# Changing a nanobody against a DinB family protein

The target is a DinB family protein from the Bacteroidota/Chlorobiota group: MLSTRLFRELYHHMEWADAEVWRAISQTAEAEGDQALHDKLYHTHATQRVFLQLWSGESIDRYDPSRFSSLKEIYEWVQSYHDNATQFLSSLNDADLDNPLLIPWSRMFERALGKPPEPTTLGETLFQVANHTTYHRGQINSRLRELGGEPPLVDYIAWIWGGRPEPVWKSY

The starting binder is a nanobody, numbered sequentially along its chain: QVQLQESGGGLVQPGGSLRLSCAASGSSIGRLRMGWYRQPPGKQREWVATIYPEGYILYADSVKGRFAISRDNAKNTVYLQMNDLKPEDTAVYYCNAWKGYKRSWGQGTQVTVSS

In silico complex, binder last:
């Protein structure tokens, strides 16, 4: 059973994990010049943001990997997402989670799917954002290690065992 | 931020019609995602209809074809036209609006469908 309590927990972990990974990135000298890392960070956080915009009825940002010239700019952009996502989730009720959601970009995938996309709900897309972020965070951490960095332990269960620590967003 | 006031509820016989209004203040509604929910007696609040800033409209299956949501930007008001009302439509009806990442609710208006 989907619940807004579960999603608030998942998104609280997601914010903490994002903050921990960004801290490790900031401590890795080779990260700033790495285009692969830049592109993956942008993609991951752009996806978080466009779904939040869709859910709330805000204007949806254009996808533009060249929008930011530095990791510091992406970092500052990411922090506002998490504040806004927390605010959004605090206004949800369990009754919202089964609401149908019209995703404007879904039709672009008809050829790859071989059929029109099936309908989705708000709750399914909340899961999608958390899952998508986790998937790409794994790729980000792998690249970070290749660059000589130290990926943090950010598993969901490790966050729980550690007492659900609050995210720490220091100056980049 | 956005204040919402519903009106137009009342007692109506099965098969009848009502039009609910949701007057907004504190913000123009033309760029807001807005909608209607209802809470039947003893049940959880349930979604009825949504109108997006672009004009897209979605309805719950239980009201599709009978209810119509609309918006009048000049009056800063959202409407719910309810036709062919049934006893199961009896509920408190709530208007809501999203501005930024916060949702505001009205106080609700009672609709009772009974002989």
């Amino acid at each position: 059973m989907l619940s807004t309590r579960l999603f608030r927990e998942l998104y609280h972990h997601m914010e903490w994990a994002d903050a921990e990974v960004w801290r490790a990135i900031s401590q890795t000298a080779e990260a700033e010049g790495d285009q692969a890392l830049h592109d993956k960070l942008y993609h991951t956080h752009a996806t978080q943001r466009v779904f939040l915009q869709l859910w709330s009825g805000e204007s949806i940002d254009r996808y533009d990997p060249s929008r930011f010239s530095s990791l510091k700019e992406i970092y500052e952009w990411v922090q506002s997402y998490h504040d806004n996502a927390t605010q959004f989730l605090s206004s949800l009720n369990d009754a919202d989670l089964d609401n149908p959601l019209l995703i404007p970009w879904s039709r672009m995938f008809e050829r790859a799917l071989g059929k029109p996309p099936e309908p989705t709900t708000l709750g399914e897309t909340l899961f999608q954002v958390a899952n998508h972020t986790t998937y790409h965070r794994g790729q980000i951490n792998s690249r970070l290690r290749e660059l000589g960095g130290e990926p943090p332990l950010v598993d969901y269960i490790a966050w729980i065992w550690g007492g659900r620590p609050e995210p720490v967003w220091k100056s980049y | 931020q956005v204040q919402l006031q519903e009106s137009g509820g009342g007692l109506v016989q099965p098969g009848g019609s009502l039009r609910l209004s949701c007057a907004a203040s504190g913000s123009s509604i033309g760029r807001l995602r807005m909608g209607w929910y209802r809470q039947p007696p003893g049940k959880q609040r349930e979604w009825v209809a949504t109108i997006y800033p672009e004009g897209y409209i979605l309805y719950a299956d239980s009201v599709k074809g009978r209810f119509a949501i609309s918006r009048d930007n000049a009056k800063n008001t959202v409407y719910l036209q309810m036709n062919d009302l049934k006893p199961e439509d009896t509920a408190v009806y709530y208007c809501n609006a999203w501005k930024g990442y916060k949702r505001s609710w009205g106080q609700g208006t009672q609709v009772t469908v009974s002989s």

All structures and binding effects here are model predictions, and experiments might show something different.

1. The first mutant is W98F/G100Y/R103E, all in the binder's CDR3. W98 packs against target F88, S91 and L92, and the backbone of G100 hydrogen bonds to target E58. R103 forms a salt bridge with target D96 and a hydrogen bond to the backbone of target S91. This mutant is predicted to perform far worse than the starting design. The model cannot place it reliably on the target. A smaller ring at 98 and a negative charge facing D96 are both plausible causes, but the three changes cannot be separated.

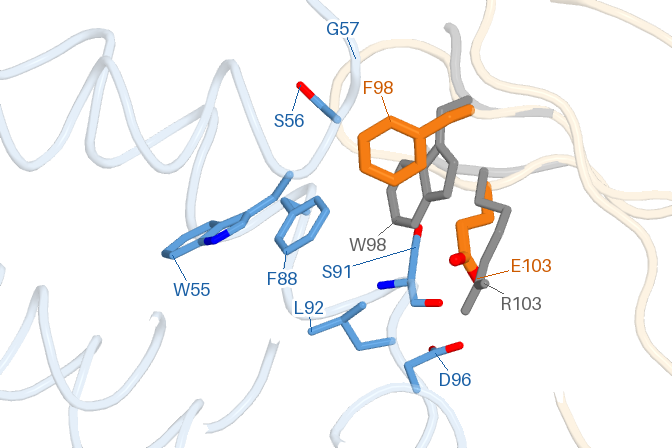
W98F and R103E, laid onto the earlier design's pose near target F88, S91, L92 and D96, with old side chains gray, new ones orange and target residues blue. Throughout, dashed lines are the polar contacts of just the one model drawn; the text follows the consensus of the predictions, so the two can differ.

2. W98L/R103Y again replaces the binder's tryptophan beside target F88 and the arginine paired with target D96. In the prediction, it seems to hurt binding badly. No dependable pose emerges. Leucine offers less surface than tryptophan, and tyrosine cannot form a salt bridge, so the loss may arise even without charge repulsion. The starting design stays.

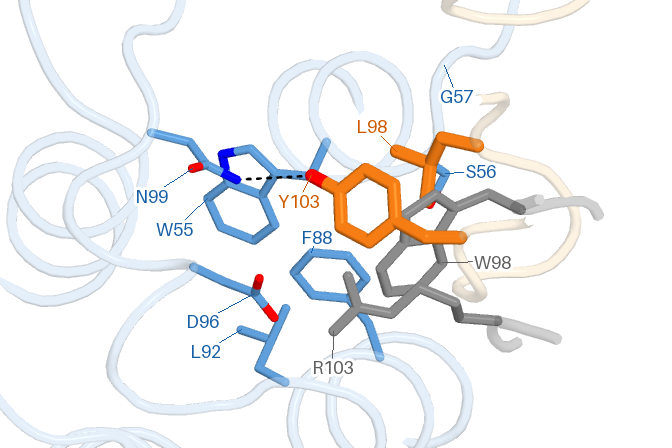
W98L and R103Y, with target F88, L92, D96 and N99.

3. P53R/Y56N/G100N spans CDR2 and CDR3. Binder P53 only grazes target G57, Y56 rests on target L102, and G100 bonds through its backbone to target E58. The predicted effect on binding is favorable, and this becomes the best design so far. R53 reaches target S59, while N56 and N100 keep their predecessors' contacts. Binder Y52 now meets target L102, and binder L58 meets target L101 and L102, although binder Y101 stops packing against target F88. CDR2 may be settling more fully against the target's loops, but no single change can take the credit.

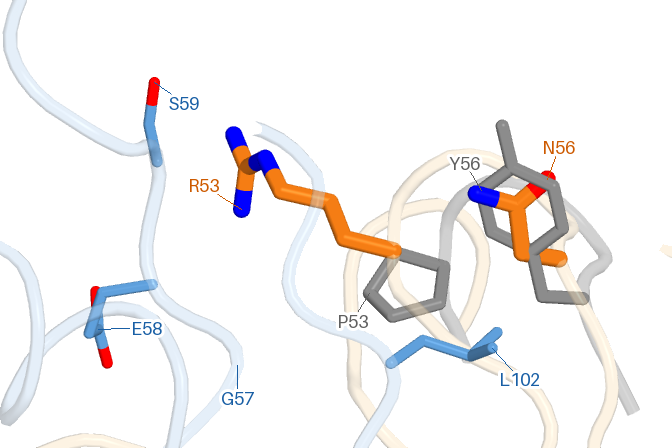
P53R and Y56N, with target G57, E58, S59 and L102.

4. Y52M/R53T alters two CDR2 residues, which lie against target L102 and S59 respectively. Taken together, these changes appear to disfavor binding in the model, and both are dropped. M52 just brushes target L54, T53 touches target G57 in place of S59, and binder L58 loses target L101. Threonine may be too short to replace the arginine, though the methionine could also be responsible.

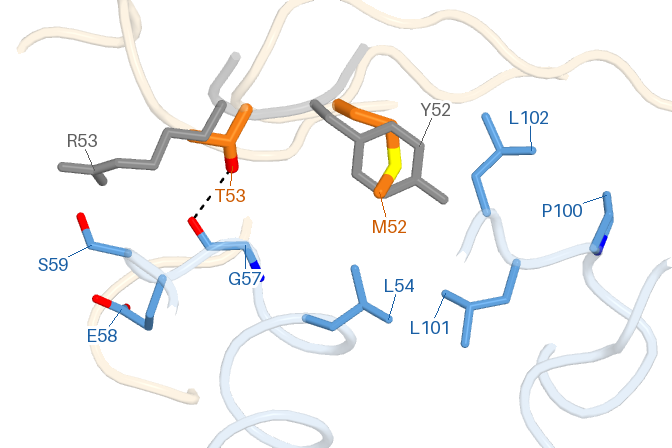
Y52M and R53T, with target L54, G57, S59, L101 and L102.

5. Y52K/N56I replaces two CDR2 residues that both contact target L102. The computed performance falls far below that of the best design so far. The model finds no convincing arrangement of the complex. A lysine charge next to a leucine could be costly, and branched isoleucine might distort the CDR2 turn, but neither idea is tested separately.

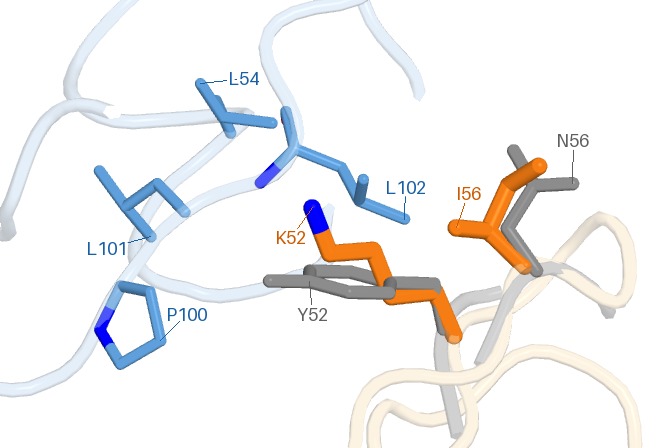
Y52K and N56I, laid onto the earlier design's pose beside target P100, L101 and L102.

6. N100R/Y101F returns to CDR3. The backbone of binder N100 bonds to target E58, while binder Y101 sits among target L52, S56, E58, N84 and Q87. The pair is predicted to hurt binding severely. R100 keeps the backbone bond, and F101 keeps most of the packing, losing Q87 but making a backbone hydrogen bond with target F88. These contacts do not explain so large a drop. The tyrosine hydroxyl may matter in this partly polar site, or arginine may fit poorly at 100.

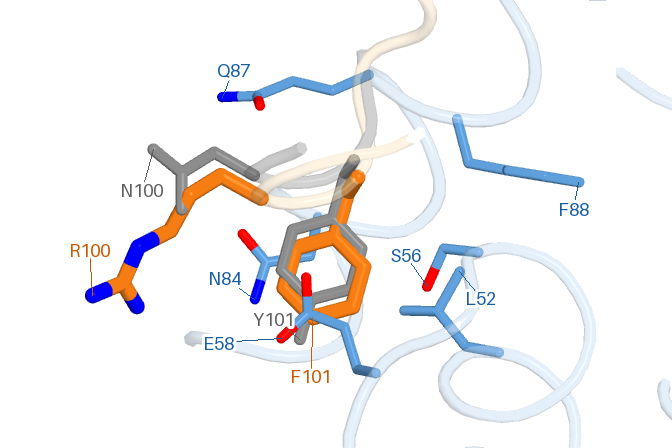
N100R and Y101F, with target L52, S56, E58, N84, Q87 and F88.

7. N56M/W98S/K102V changes the binder's contacts with target L102, the target patch around F88, and target Q87, in that order. The modelled effect is strongly unfavorable. The mutant has no trustworthy pose. Serine would leave most of the tryptophan's space empty, and valine has less reach than lysine, so CDR3 may lose support in two places.

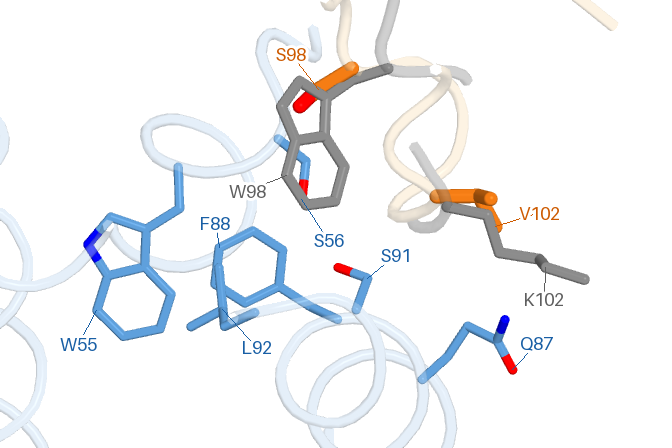
W98S and K102V, with target Q87, F88, S91 and L92.

8. R33L/W98Y/Y101N brings in CDR1, where binder R33 hydrogen bonds to the backbone of target W55 and touches target G57. Binder W98 and Y101 are the aromatic residues facing the target's helices. As a set, the changes appear to disfavor predicted binding heavily. The position of the nanobody becomes uncertain. Shrinking both aromatic side chains could account for this, so the result says little about R33L itself.

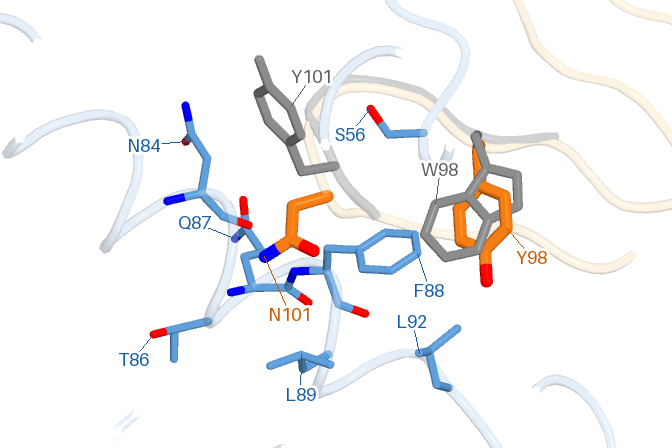
W98Y and Y101N, laid onto the earlier design's pose near target S56, N84, Q87, F88 and L92.

9. Y52N/Y101N replaces two binder tyrosines, one on target L102 and the other between target S56 and N84. Against the target, this mutant is expected to do much worse than the best design so far. It cannot be positioned with confidence. Asparagine can make hydrogen bonds, but it probably cannot stand in for a broad ring at 101.

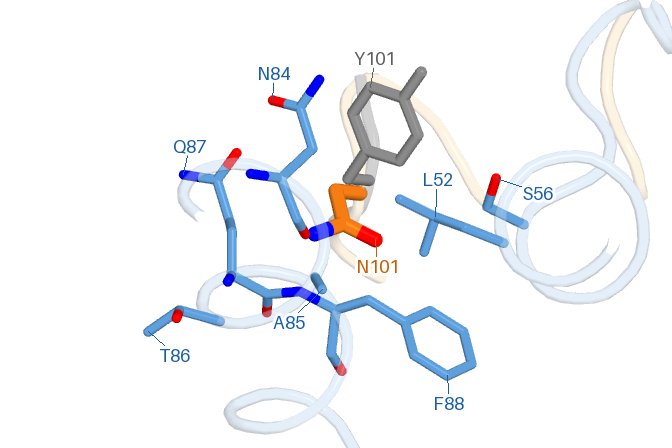
Y101N, laid onto the earlier design's pose among target L52, S56, N84, Q87 and F88.

10. Y101S changes only the CDR3 tyrosine that contacts target L52, S56, E58, N84 and Q87. This seems to hurt binding greatly in the model. One change is enough to leave the pose unresolved. Serine retains a hydroxyl but has neither the ring nor its reach, which suggests that filling this site is central to the interface. Binder Y101 stays.

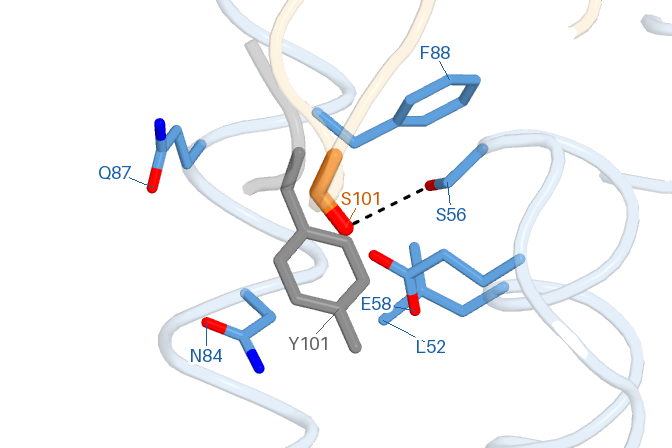
Y101S, with target L52, S56, E58, N84, Q87 and F88.

11. K102R exchanges the CDR3 lysine that lies against target Q87. There is essentially no predicted effect on binding. Arginine makes the same contact, so either long, positive side chain seems acceptable. The best design so far keeps its lysine.

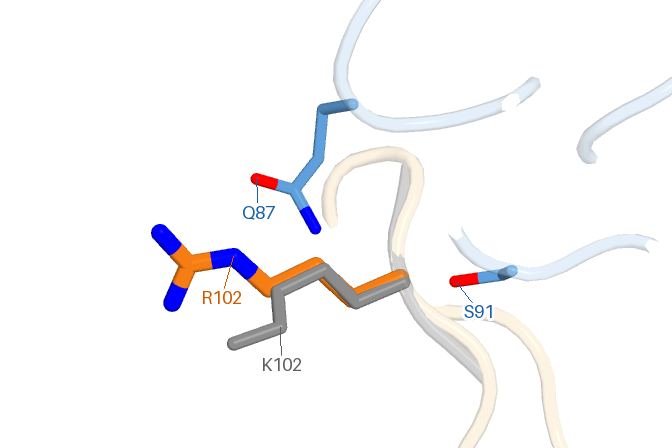
K102R, with target Q87 and S91.

12. Y52F/R53K/K99F changes the CDR2 residues touching target L102 and S59, plus a CDR3 lysine that only skims target E58. Together they appear strongly to disfavor binding in the prediction. No reliable complex results, although the first two changes are chemically conservative. Losing a positive charge near E58 may contribute, but the old contacts give no clear explanation.

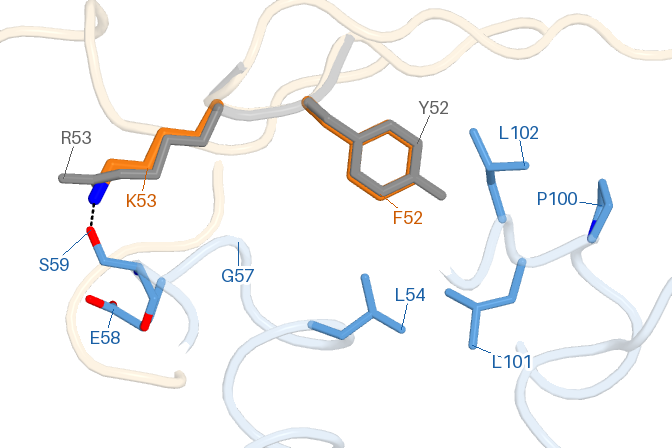
Y52F and R53K, with target G57, E58, S59, L101 and L102.

13. L58I/W98F/Y101E changes binder L58, which covers target P100, L101 and L102, along with both aromatic contacts between CDR3 and the target's helices. Its predicted performance is far poorer than that of the best design so far. The model does not settle on a pose. Glutamate at 101 removes the ring and would put a negative charge near target E58. That could be enough, leaving the effects of L58I and W98F unknown.

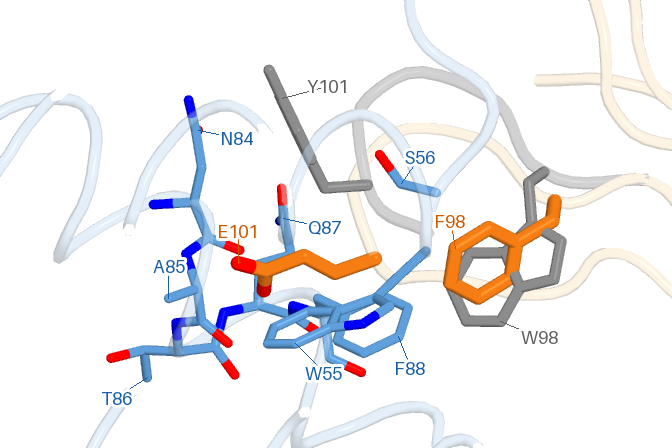
W98F and Y101E, laid onto the earlier design's pose near target W55, S56, N84, Q87 and F88.

14. Y52T/K102R replaces the CDR2 tyrosine on target L102 and the CDR3 lysine on target Q87. The pair seems to help binding in the model, and both changes are carried forward. R102 still touches Q87, while T52 has no persistent target contact. Binder R33 gains packing against target S56 but loses its bond to the target W55 backbone. Binder Y37 gains packing against target D96, and binder L58 loses target P100 and L101. Since K102R alone looks neutral, the gain probably comes from Y52T or from the combination. A small residue at 52 may let the nanobody sit slightly differently, though the contacts alone do not explain the improvement.

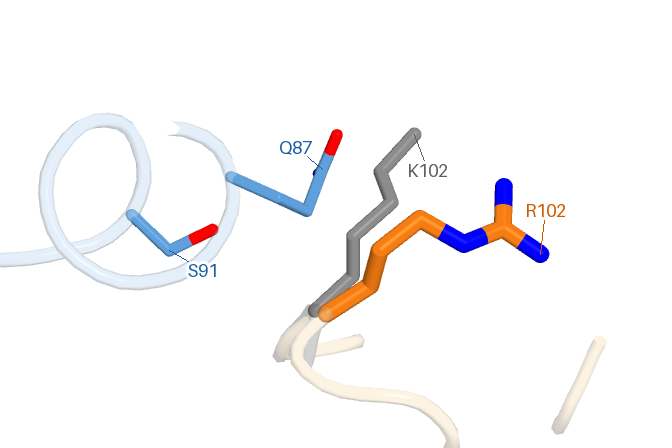
K102R, with target Q87 and S91.

15. R33L changes the CDR1 arginine, which now rests against target S56 and G57. Its computed effect on binding is favorable, and it is kept. L33 holds both contacts. With the hydrogen bond to target W55 already gone, leucine probably supplies the packing without the cost of partly burying a flexible, charged side chain. The same change appears in mutant 8, a reminder that a poor combination can contain a change that is useful in another setting.

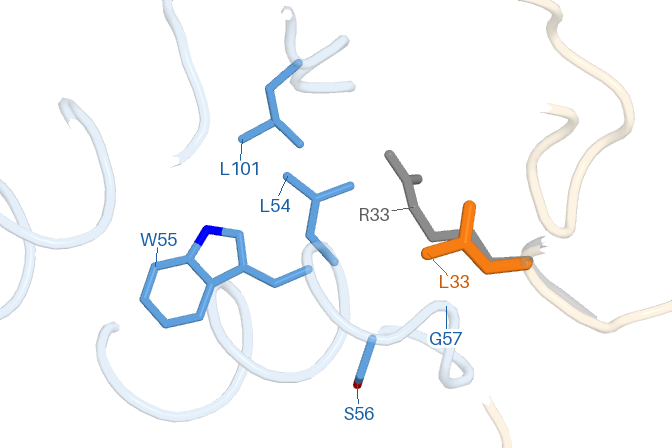
R33L, with target W55, S56 and G57.

The best design overall carries R33L/Y52T/P53R/Y56N/G100N/K102R. It has a confidently modelled interface and is predicted to bind far better than the start: QVQLQESGGGLVQPGGSLRLSCAASGSSIGRLLMGWYRQPPGKQREWVATITREGNILYADSVKGRFAISRDNAKNTVYLQMNDLKPEDTAVYYCNAWKNYRRSWGQGTQVTVSS

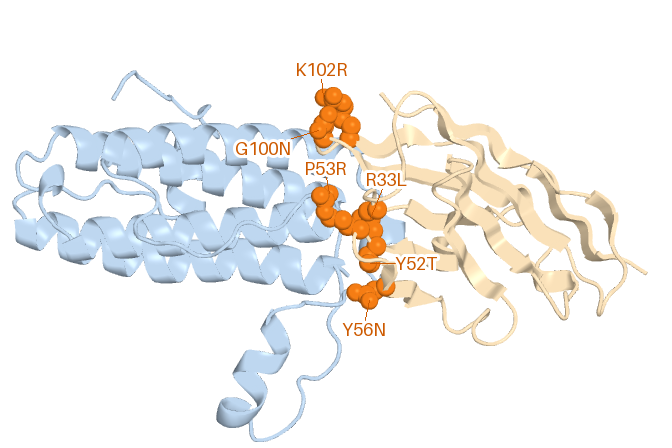
The whole final complex, with the target pale blue, the binder pale orange and side chains that differ from the start as orange spheres.

Against this target, the predictions favor keeping the core of the binder's CDR3: tyrosine at 101 among target L52, S56, E58, N84 and Q87, tryptophan at 98 on target F88, S91 and L92, and arginine at 103 paired with target D96. Only Y101 is tested alone, so the case for W98 and R103 rests on combined changes. Binder position 100 bonds to target E58 through its backbone, and position 102 accepts lysine or arginine beside target Q87. In the binder's framework, the untested Y37 hydrogen bonds to target D96 and N99, and W47 packs against target N99 and P100.

Around that core, the predictions favor leucine at binder position 33 against target S56 and G57, and a small threonine at 52. The preferred CDR2 also has a long arginine at 53 reaching target E58 and S59, with N56 and L58 on target L102. They argue against shrinking the CDR3 aromatic residues, giving up the salt bridge, or placing acidic side chains near target E58 and D96.